# Fitting a nanobody to a HicB-like antitoxin

A methionine sits on a strand at the heart of this binding site, offering a flexible, greasy side chain beside backbone groups that can form hydrogen bonds. It belongs to the target, a bacterial HicB-like antitoxin domain protein.

Target sequence: MKIPINLQYDFEYKGFVAEYPSLPGCMSQGKSKSEALRNIREAIRGYVEVLKKHDQTAPLEALAPDSSPFIHNR

Starting nanobody: QVQLVETGGGLVQPGGSLRLSCTASGFTVSDAFMNWVRQAPGKGLEWLSGILSPSGRIYYADSVKGRFTISRDNAKNTLYLQMNSLQPDDTAVYFCAKQGGPGDSGSSSHGAGYYWGQGTQVTVSS

Predicted complex (target, then binder):
Amino acid sequence: MKIPINLQYDFEYKGFVAEYPSLPGCMSQGKSKSEALRNIREAIRGYVEVLKKHDQTAPLEALAPDSSPFIHNR
Amino acid sequence: QVQLVETGGGLVQPGGSLRLSCTASGFTVSDAFMNWVRQAPGKGLEWLSGILSPSGRIYYADSVKGRFTISRDNAKNTLYLQMNSLQPDDTAVYFCAKQGGPGDSGSSSHGAGYYWGQGTQVTVSS
């Protein structure tokens, strides 16, 4: 499955901020697009672990072990 | 090793104010993306606010913009949420959250998952 990610350049940070909109506040950053996308995958993994500890469900694409992030919208 | 402890919750009347504190250990709050999240009874998690590091850029959800203020005290390694004009719909357990792994440095996201505290109950009722 694919994980839709919003990616934006932040002029104050001078790098990219990634957001997974299906999990509110699930964000990462990186000085390159590749770094930000790699980091959002780790952020999603951790967010899902917290949801599981609180007996909550997560989006199906966030649970699949072979899912990969892709930039959704420009 | 990472630990977050929320305090400051309680019962408050509509229109009132409350300040939540989140004391962190195992990492430096100014090196991490720090967030506040809440869960109302019978509802899902709602992200409220965050501070990115190192920029210090602050984000708010539209539902709390203008009423809530996130801040931090780096000397005390503590994150705050000042909540004003509280309404019954603000009743929830409030969590402090760290995005990223232990030992992160400076200018980039760290990629590790979220760490959350046990939460503190806020009840707005007359």

All structures and effects here come from computer prediction, so real binding may differ. Residues are numbered sequentially along each chain, without an antibody numbering scheme.

At the start, binder Phe33, Trp47 and Gln99 surround that methionine, Met27. Among the binding loops, CDR2 reaches target Asp10, Tyr13 and Gln29, while CDR3 meets target Tyr47 on a helix. Each variant is compared with the parent sequence, the best design so far.

## Phe33Tyr + Gly111Arg

What happens when CDR1 gains a hydroxyl and CDR3 an arginine?

Prediction: The pair is predicted to be advantageous and enters the parent sequence. Tyr33 keeps a ring against target Met27 and adds packing and a hydrogen bond to the backbone of Gly25. The binder shifts, bringing its Leu52 onto target Met27 and Gln29. Arg111 finds no lasting partner, so the hydroxyl seems the likelier contributor, though neither mutation is tested alone.

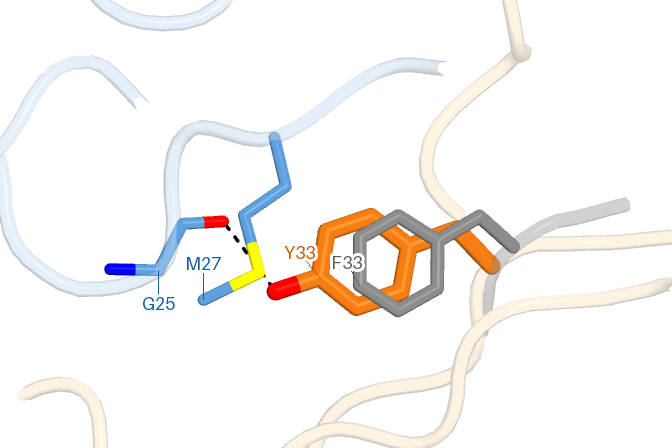
Phe33Tyr beside target Gly25 and Met27, with the old side chain gray, the new one orange and target residues blue. In every panel, a dashed line is a polar contact in that particular model; only those that persist from model to model count as bonds in the text.

## Gln99Tyr

Does an aromatic ring suit this CDR3 position?

Prediction: It is predicted to be tolerated, with no clear gain, so the parent sequence stays. Gln99 only grazes target Gly25, Met27 and Ala43. Tyrosine rests against target Tyr47, but the added contact brings no evident benefit.

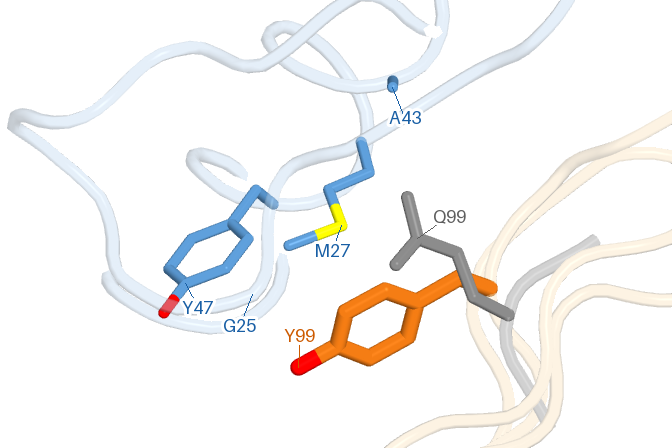
Gln99Tyr with target Gly25, Met27, Ala43 and Tyr47.

## Tyr33Arg + Ser53Ile

How does a charge in CDR1 combine with a branched side chain in CDR2?

Prediction: Predicted binding is weaker. In the parent sequence, Tyr33 covers target Gly25 and Met27, and the Ser53 backbone bonds to target Gln29. The variant cannot be placed reliably, so a mismatch between arginine and the nonpolar methionine is only a guess.

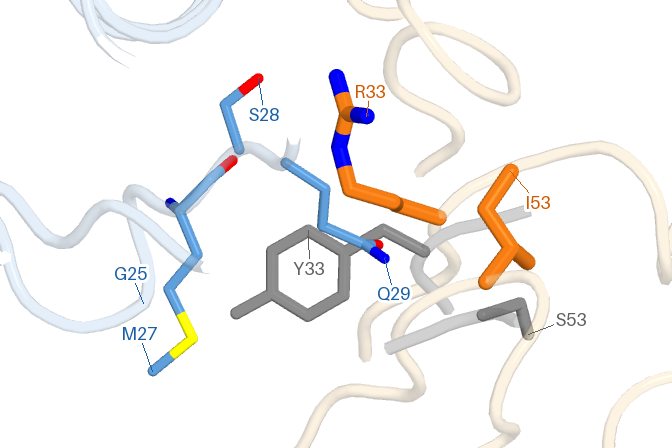
Tyr33Arg + Ser53Ile with target Gly25, Met27, Ser28 and Gln29.

## Leu52Gly

What if this CDR2 side chain is removed?

Prediction: The mutation is predicted to be damaging. Leu52 nestles against target Val17, Met27 and Gln29, all on strands. No trustworthy arrangement emerges with glycine, which probably leaves this patch uncovered and loosens the loop.

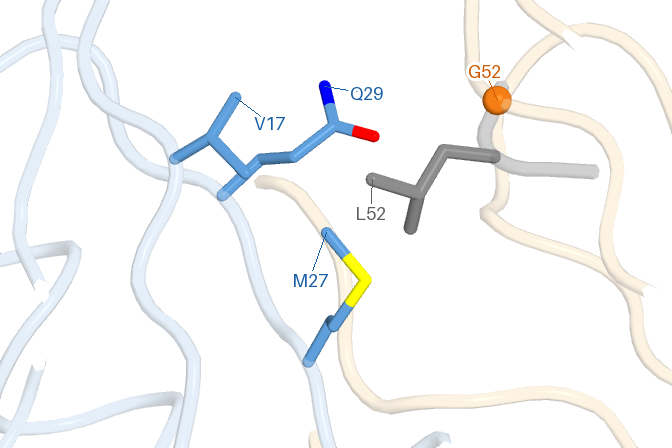
Leu52Gly with target Val17, Met27 and Gln29.

## Tyr33Ile + Tyr59Glu

Can an aliphatic residue and an acid replace these tyrosines?

Prediction: Predicted affinity decreases. Ile33 lies along target Met27, Ser28 and Gln29 but has no hydroxyl for Gly25. In CDR2, Glu59 gives up the packing that Tyr59 makes with target Met27. Either loss could matter.

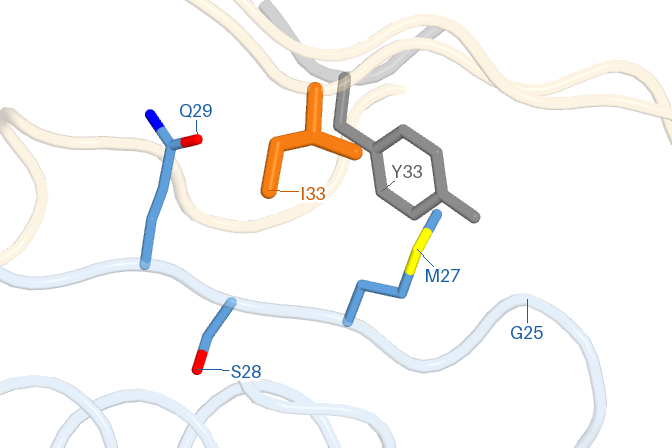
Tyr33Ile with target Gly25, Met27, Ser28 and Gln29.

## Gln99Lys

How does a positive charge fare at binder position 99?

Prediction: Lysine is predicted to be harmful. It merely brushes target Tyr47, while binder Leu52 leaves target Gln29 and binder Pro102 leaves target Asn39. Since the bulkier tyrosine is tolerated, charge is a more plausible cause than size.

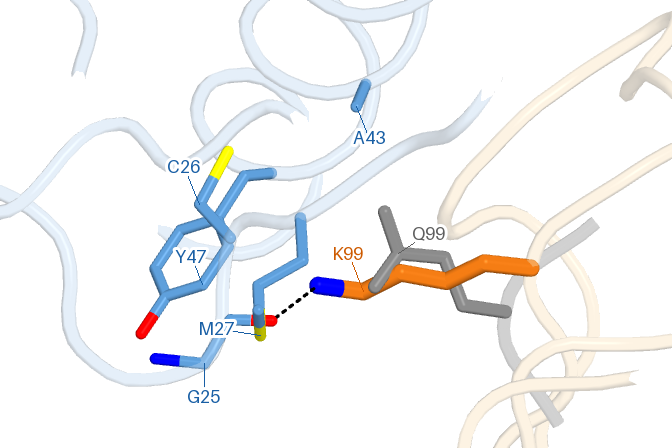
Gln99Lys with target Gly25, Cys26, Met27, Ala43 and Tyr47.

## Tyr33Thr + Tyr114Phe

What follows when one tyrosine loses its ring and another its hydroxyl?

Prediction: Predicted binding weakens. Thr33 makes no stable contact, leaving target Gly25 and Met27. The binder shifts, and CDR3's Phe114 stays on target Tyr47 while trading Val50 for Gly46. The loss at position 33 looks more serious, but the effects cannot be separated.

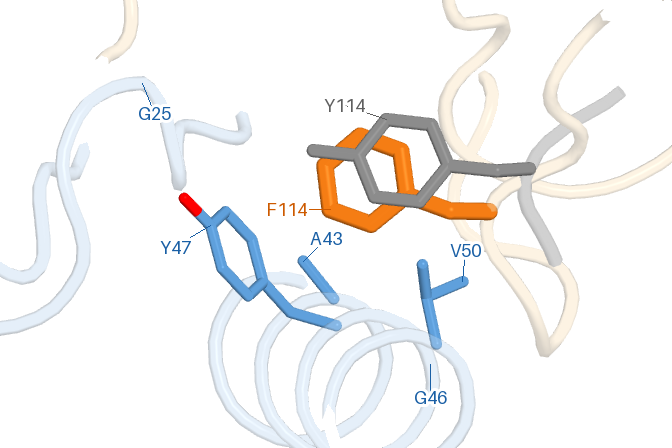
Tyr114Phe with target Gly46, Tyr47 and Val50.

## Arg57Tyr + Tyr114Glu

What if CDR2 swaps a charge for a ring while CDR3 does the reverse?

Prediction: Predicted affinity increases, and both mutations are carried forward. Arg57's salt bridge to target Asp10 gives way to a tyrosine that hydrogen-bonds to Gln8 and lies against Gln8, Val17 and Met27. Glu114 releases target Tyr47 and Val50, but the binder repositions and its framework Trp47 takes them over, which may offset that loss.

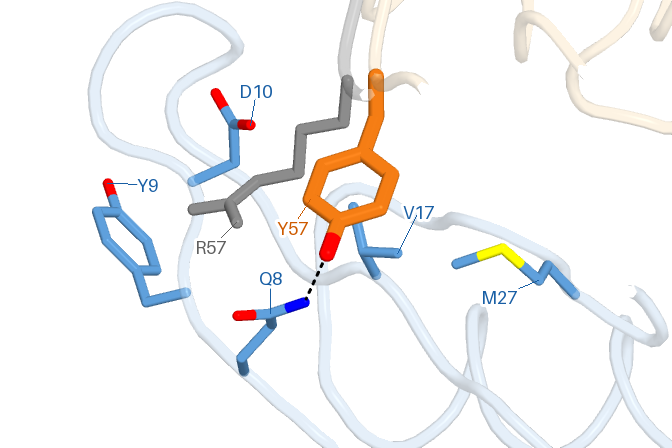
Arg57Tyr with target Gln8, Asp10, Val17 and Met27.

## Pro54Tyr

How does CDR2 respond to replacing its proline?

Prediction: The mutation is predicted to be helpful and joins the parent sequence. Pro54 leans on target Tyr13, whereas Tyr54 only skims Glu12 and Tyr13. Yet new hydrogen bonds link binder Ser55 to target Asp10, the binder's Gly56 backbone to target Glu12, and binder Gln99 to the target's Met27 backbone. Removing proline's rigid ring may let the loop settle differently.

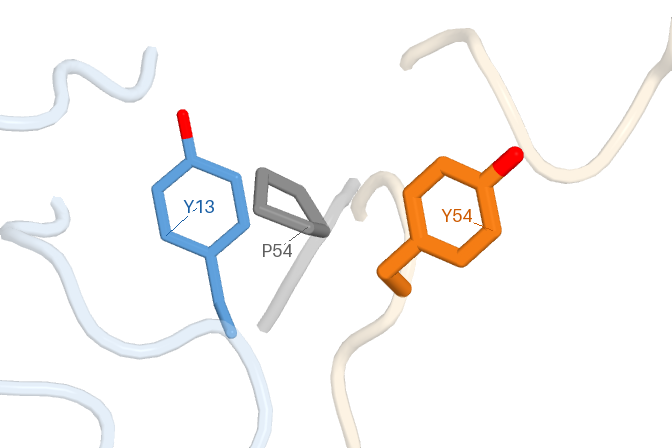
Pro54Tyr near target Tyr13, with the old binder overlaid on the new pose.

## Tyr33Leu + Arg111Ile

Do purely hydrophobic side chains suit these positions?

Prediction: Together they are predicted to be damaging. Leu33 keeps target Met27 but loses the bond to Gly25. Arg111 by now lies along target Arg45 and Gly46 and forms a salt bridge with Glu49, whereas Ile111 touches Tyr47 in a shifted complex. The missing polar contacts may explain the result.

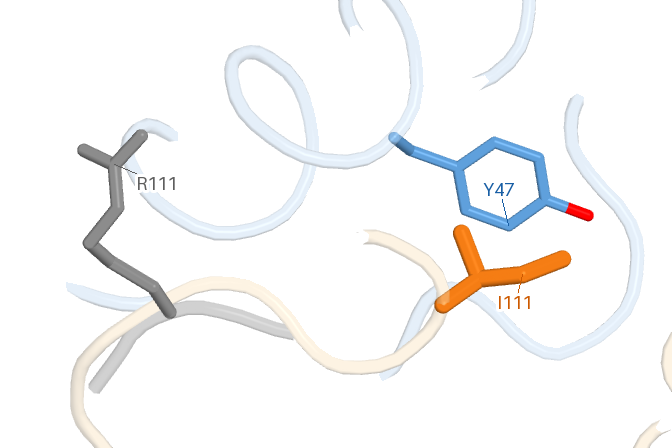
Arg111Ile near target Tyr47, with the old binder overlaid on the new pose.

## Tyr54Arg

Does arginine at binder position 54 make a difference?

Prediction: It is predicted to be harmless but no better, and Tyr54 stays. Both side chains only graze target Glu12 and Tyr13, with no salt bridge forming. This fits the idea that the earlier gain comes from removing proline.

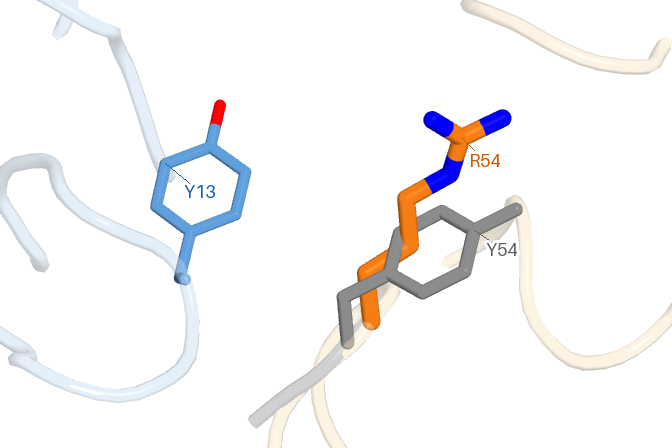
Tyr54Arg near target Tyr13.

## Ser55Thr

What does an extra methyl group do in CDR2?

Prediction: Predicted binding is much weaker. Thr55 retains the hydrogen bond to target Asp10 and adds packing against Glu12 and Tyr13. However, binder Gly56 loses its bond to target Glu12, and binder His110 loses packing with target Asn39 and its backbone bond to Ala43. The methyl may crowd a tight turn, with effects reaching CDR3.

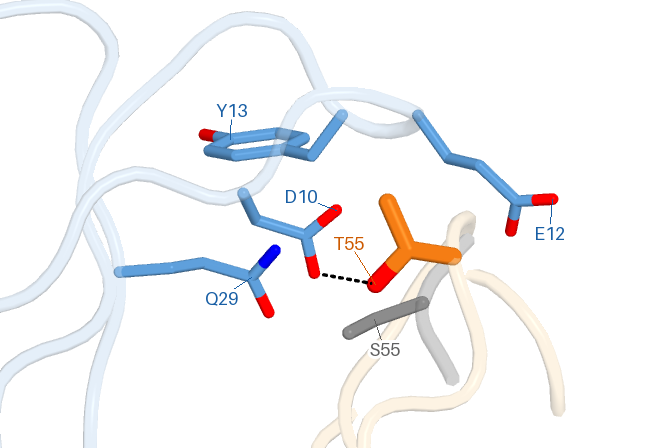
Ser55Thr with target Asp10, Glu12, Tyr13 and Gln29.

## Tyr33Met + Leu52Asn

How do a flexible chain and a polar amide fare against the target's strands?

Prediction: The combination is predicted to be harmful. Met33 stretches along target Met27 to Gln29 without bonding to Gly25. Asn52 exchanges leucine's packing for hydrogen bonds to target Asp10 and Gln29, while binder Ser55, Gly56 and Tyr57 lose their existing ones. The new bonds apparently do not repay those losses.

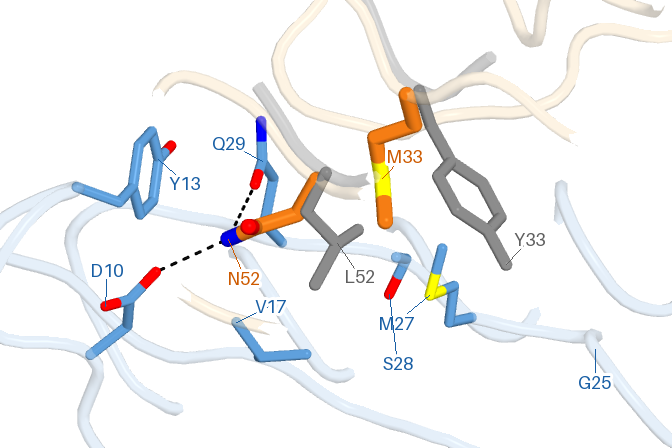
Tyr33Met + Leu52Asn with target Asp10, Val17, Gly25, Met27 and Gln29.

## His110Gly + Arg111Gly

What if these neighboring CDR3 residues both become glycine?

Prediction: Predicted affinity falls. Gly110 loses histidine's hydrogen bonds to target Asn39 and the Ala43 backbone, and Gly111 cannot pair with target Glu49. The binder shifts, perhaps because a floppier loop holds the helix poorly.

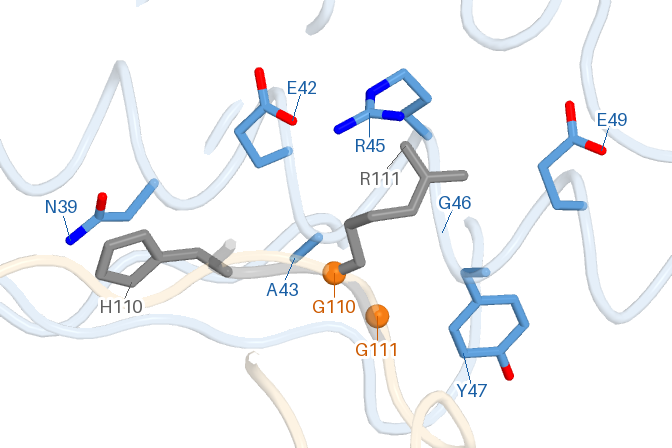
His110Gly + Arg111Gly with target Asn39, Ala43, Arg45, Gly46 and Glu49.

## Tyr54Ser + Tyr57Phe

What comes of trimming these CDR2 tyrosines?

Prediction: Predicted affinity decreases sharply. Ser54 loses only a glancing contact. Phe57 still sits against target Gln8 and Val17 but cannot hydrogen-bond to Gln8. Binder Trp47 also leaves the target helix, and binder Leu52 leaves target Met27. The missing hydroxyl at position 57 is a plausible cause, though Ser54 may contribute.

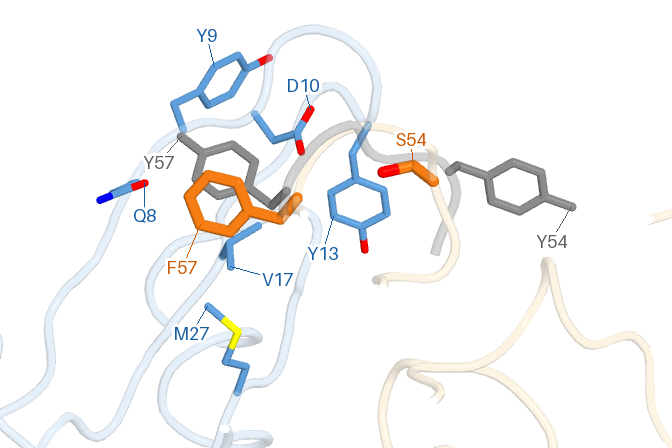
Tyr54Ser + Tyr57Phe with target Gln8, Tyr13, Val17 and Met27.

## Asn35Ser + Gly56Thr

What about a smaller residue in CDR1 and a larger one in CDR2?

Prediction: Predicted binding is weaker, so the parent sequence stands. Ser35 loses a faint contact with target Gly25. Thr56 presses against target Glu12 in place of glycine's backbone hydrogen bond, possibly because a branched residue resists the shape that bond requires.

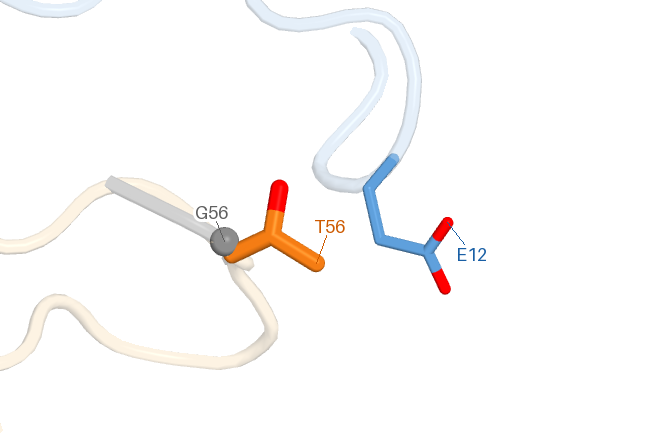
Gly56Thr beside target Glu12.

## The resulting design

The best design is the Pro54Tyr variant, which carries Phe33Tyr + Pro54Tyr + Arg57Tyr + Gly111Arg + Tyr114Glu. Its predicted binding is far stronger than the starting nanobody's, and its interface is modeled with moderate confidence.

Final sequence: QVQLVETGGGLVQPGGSLRLSCTASGFTVSDAYMNWVRQAPGKGLEWLSGILSYSGYIYYADSVKGRFTISRDNAKNTLYLQMNSLQPDDTAVYFCAKQGGPGDSGSSSHRAGEYWGQGTQVTVSS

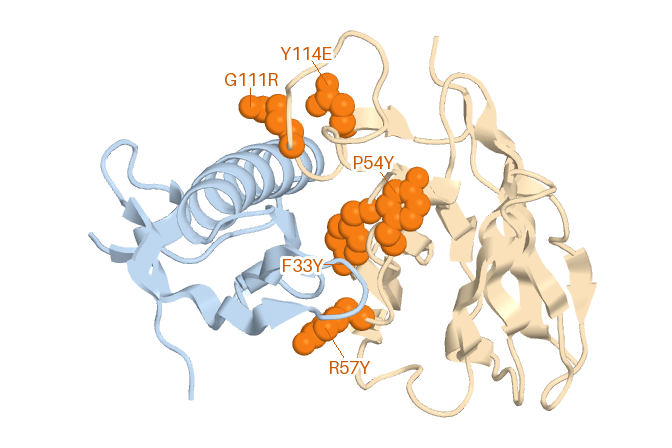
The final complex, with the target pale blue, the binder pale orange and side chains that differ from the start as orange spheres.

## What this target wants

Around target Met27, the predictions favor nonpolar cover from binder Leu52, Tyr33 and Tyr59. Tyrosines at binder positions 33 and 57 combine packing with hydrogen bonds, to target Gly25 and Gln8 respectively, though the evidence for both comes from paired mutations.

Near target Asp10 and Glu12, they favor small residues, binder Ser55 and probably Gly56, with tyrosine or arginine preferred over proline at position 54. Along the target helix, the favored design uses His110 for hydrogen bonding, Arg111 for a salt bridge and Trp47 for packing. Binder position 99 accepts glutamine or tyrosine.

The predictions argue against stripping the side chain from binder position 52, placing lysine at 99 and, especially, threonine at 55. An added contact can cost more than it brings if it disturbs its neighbors.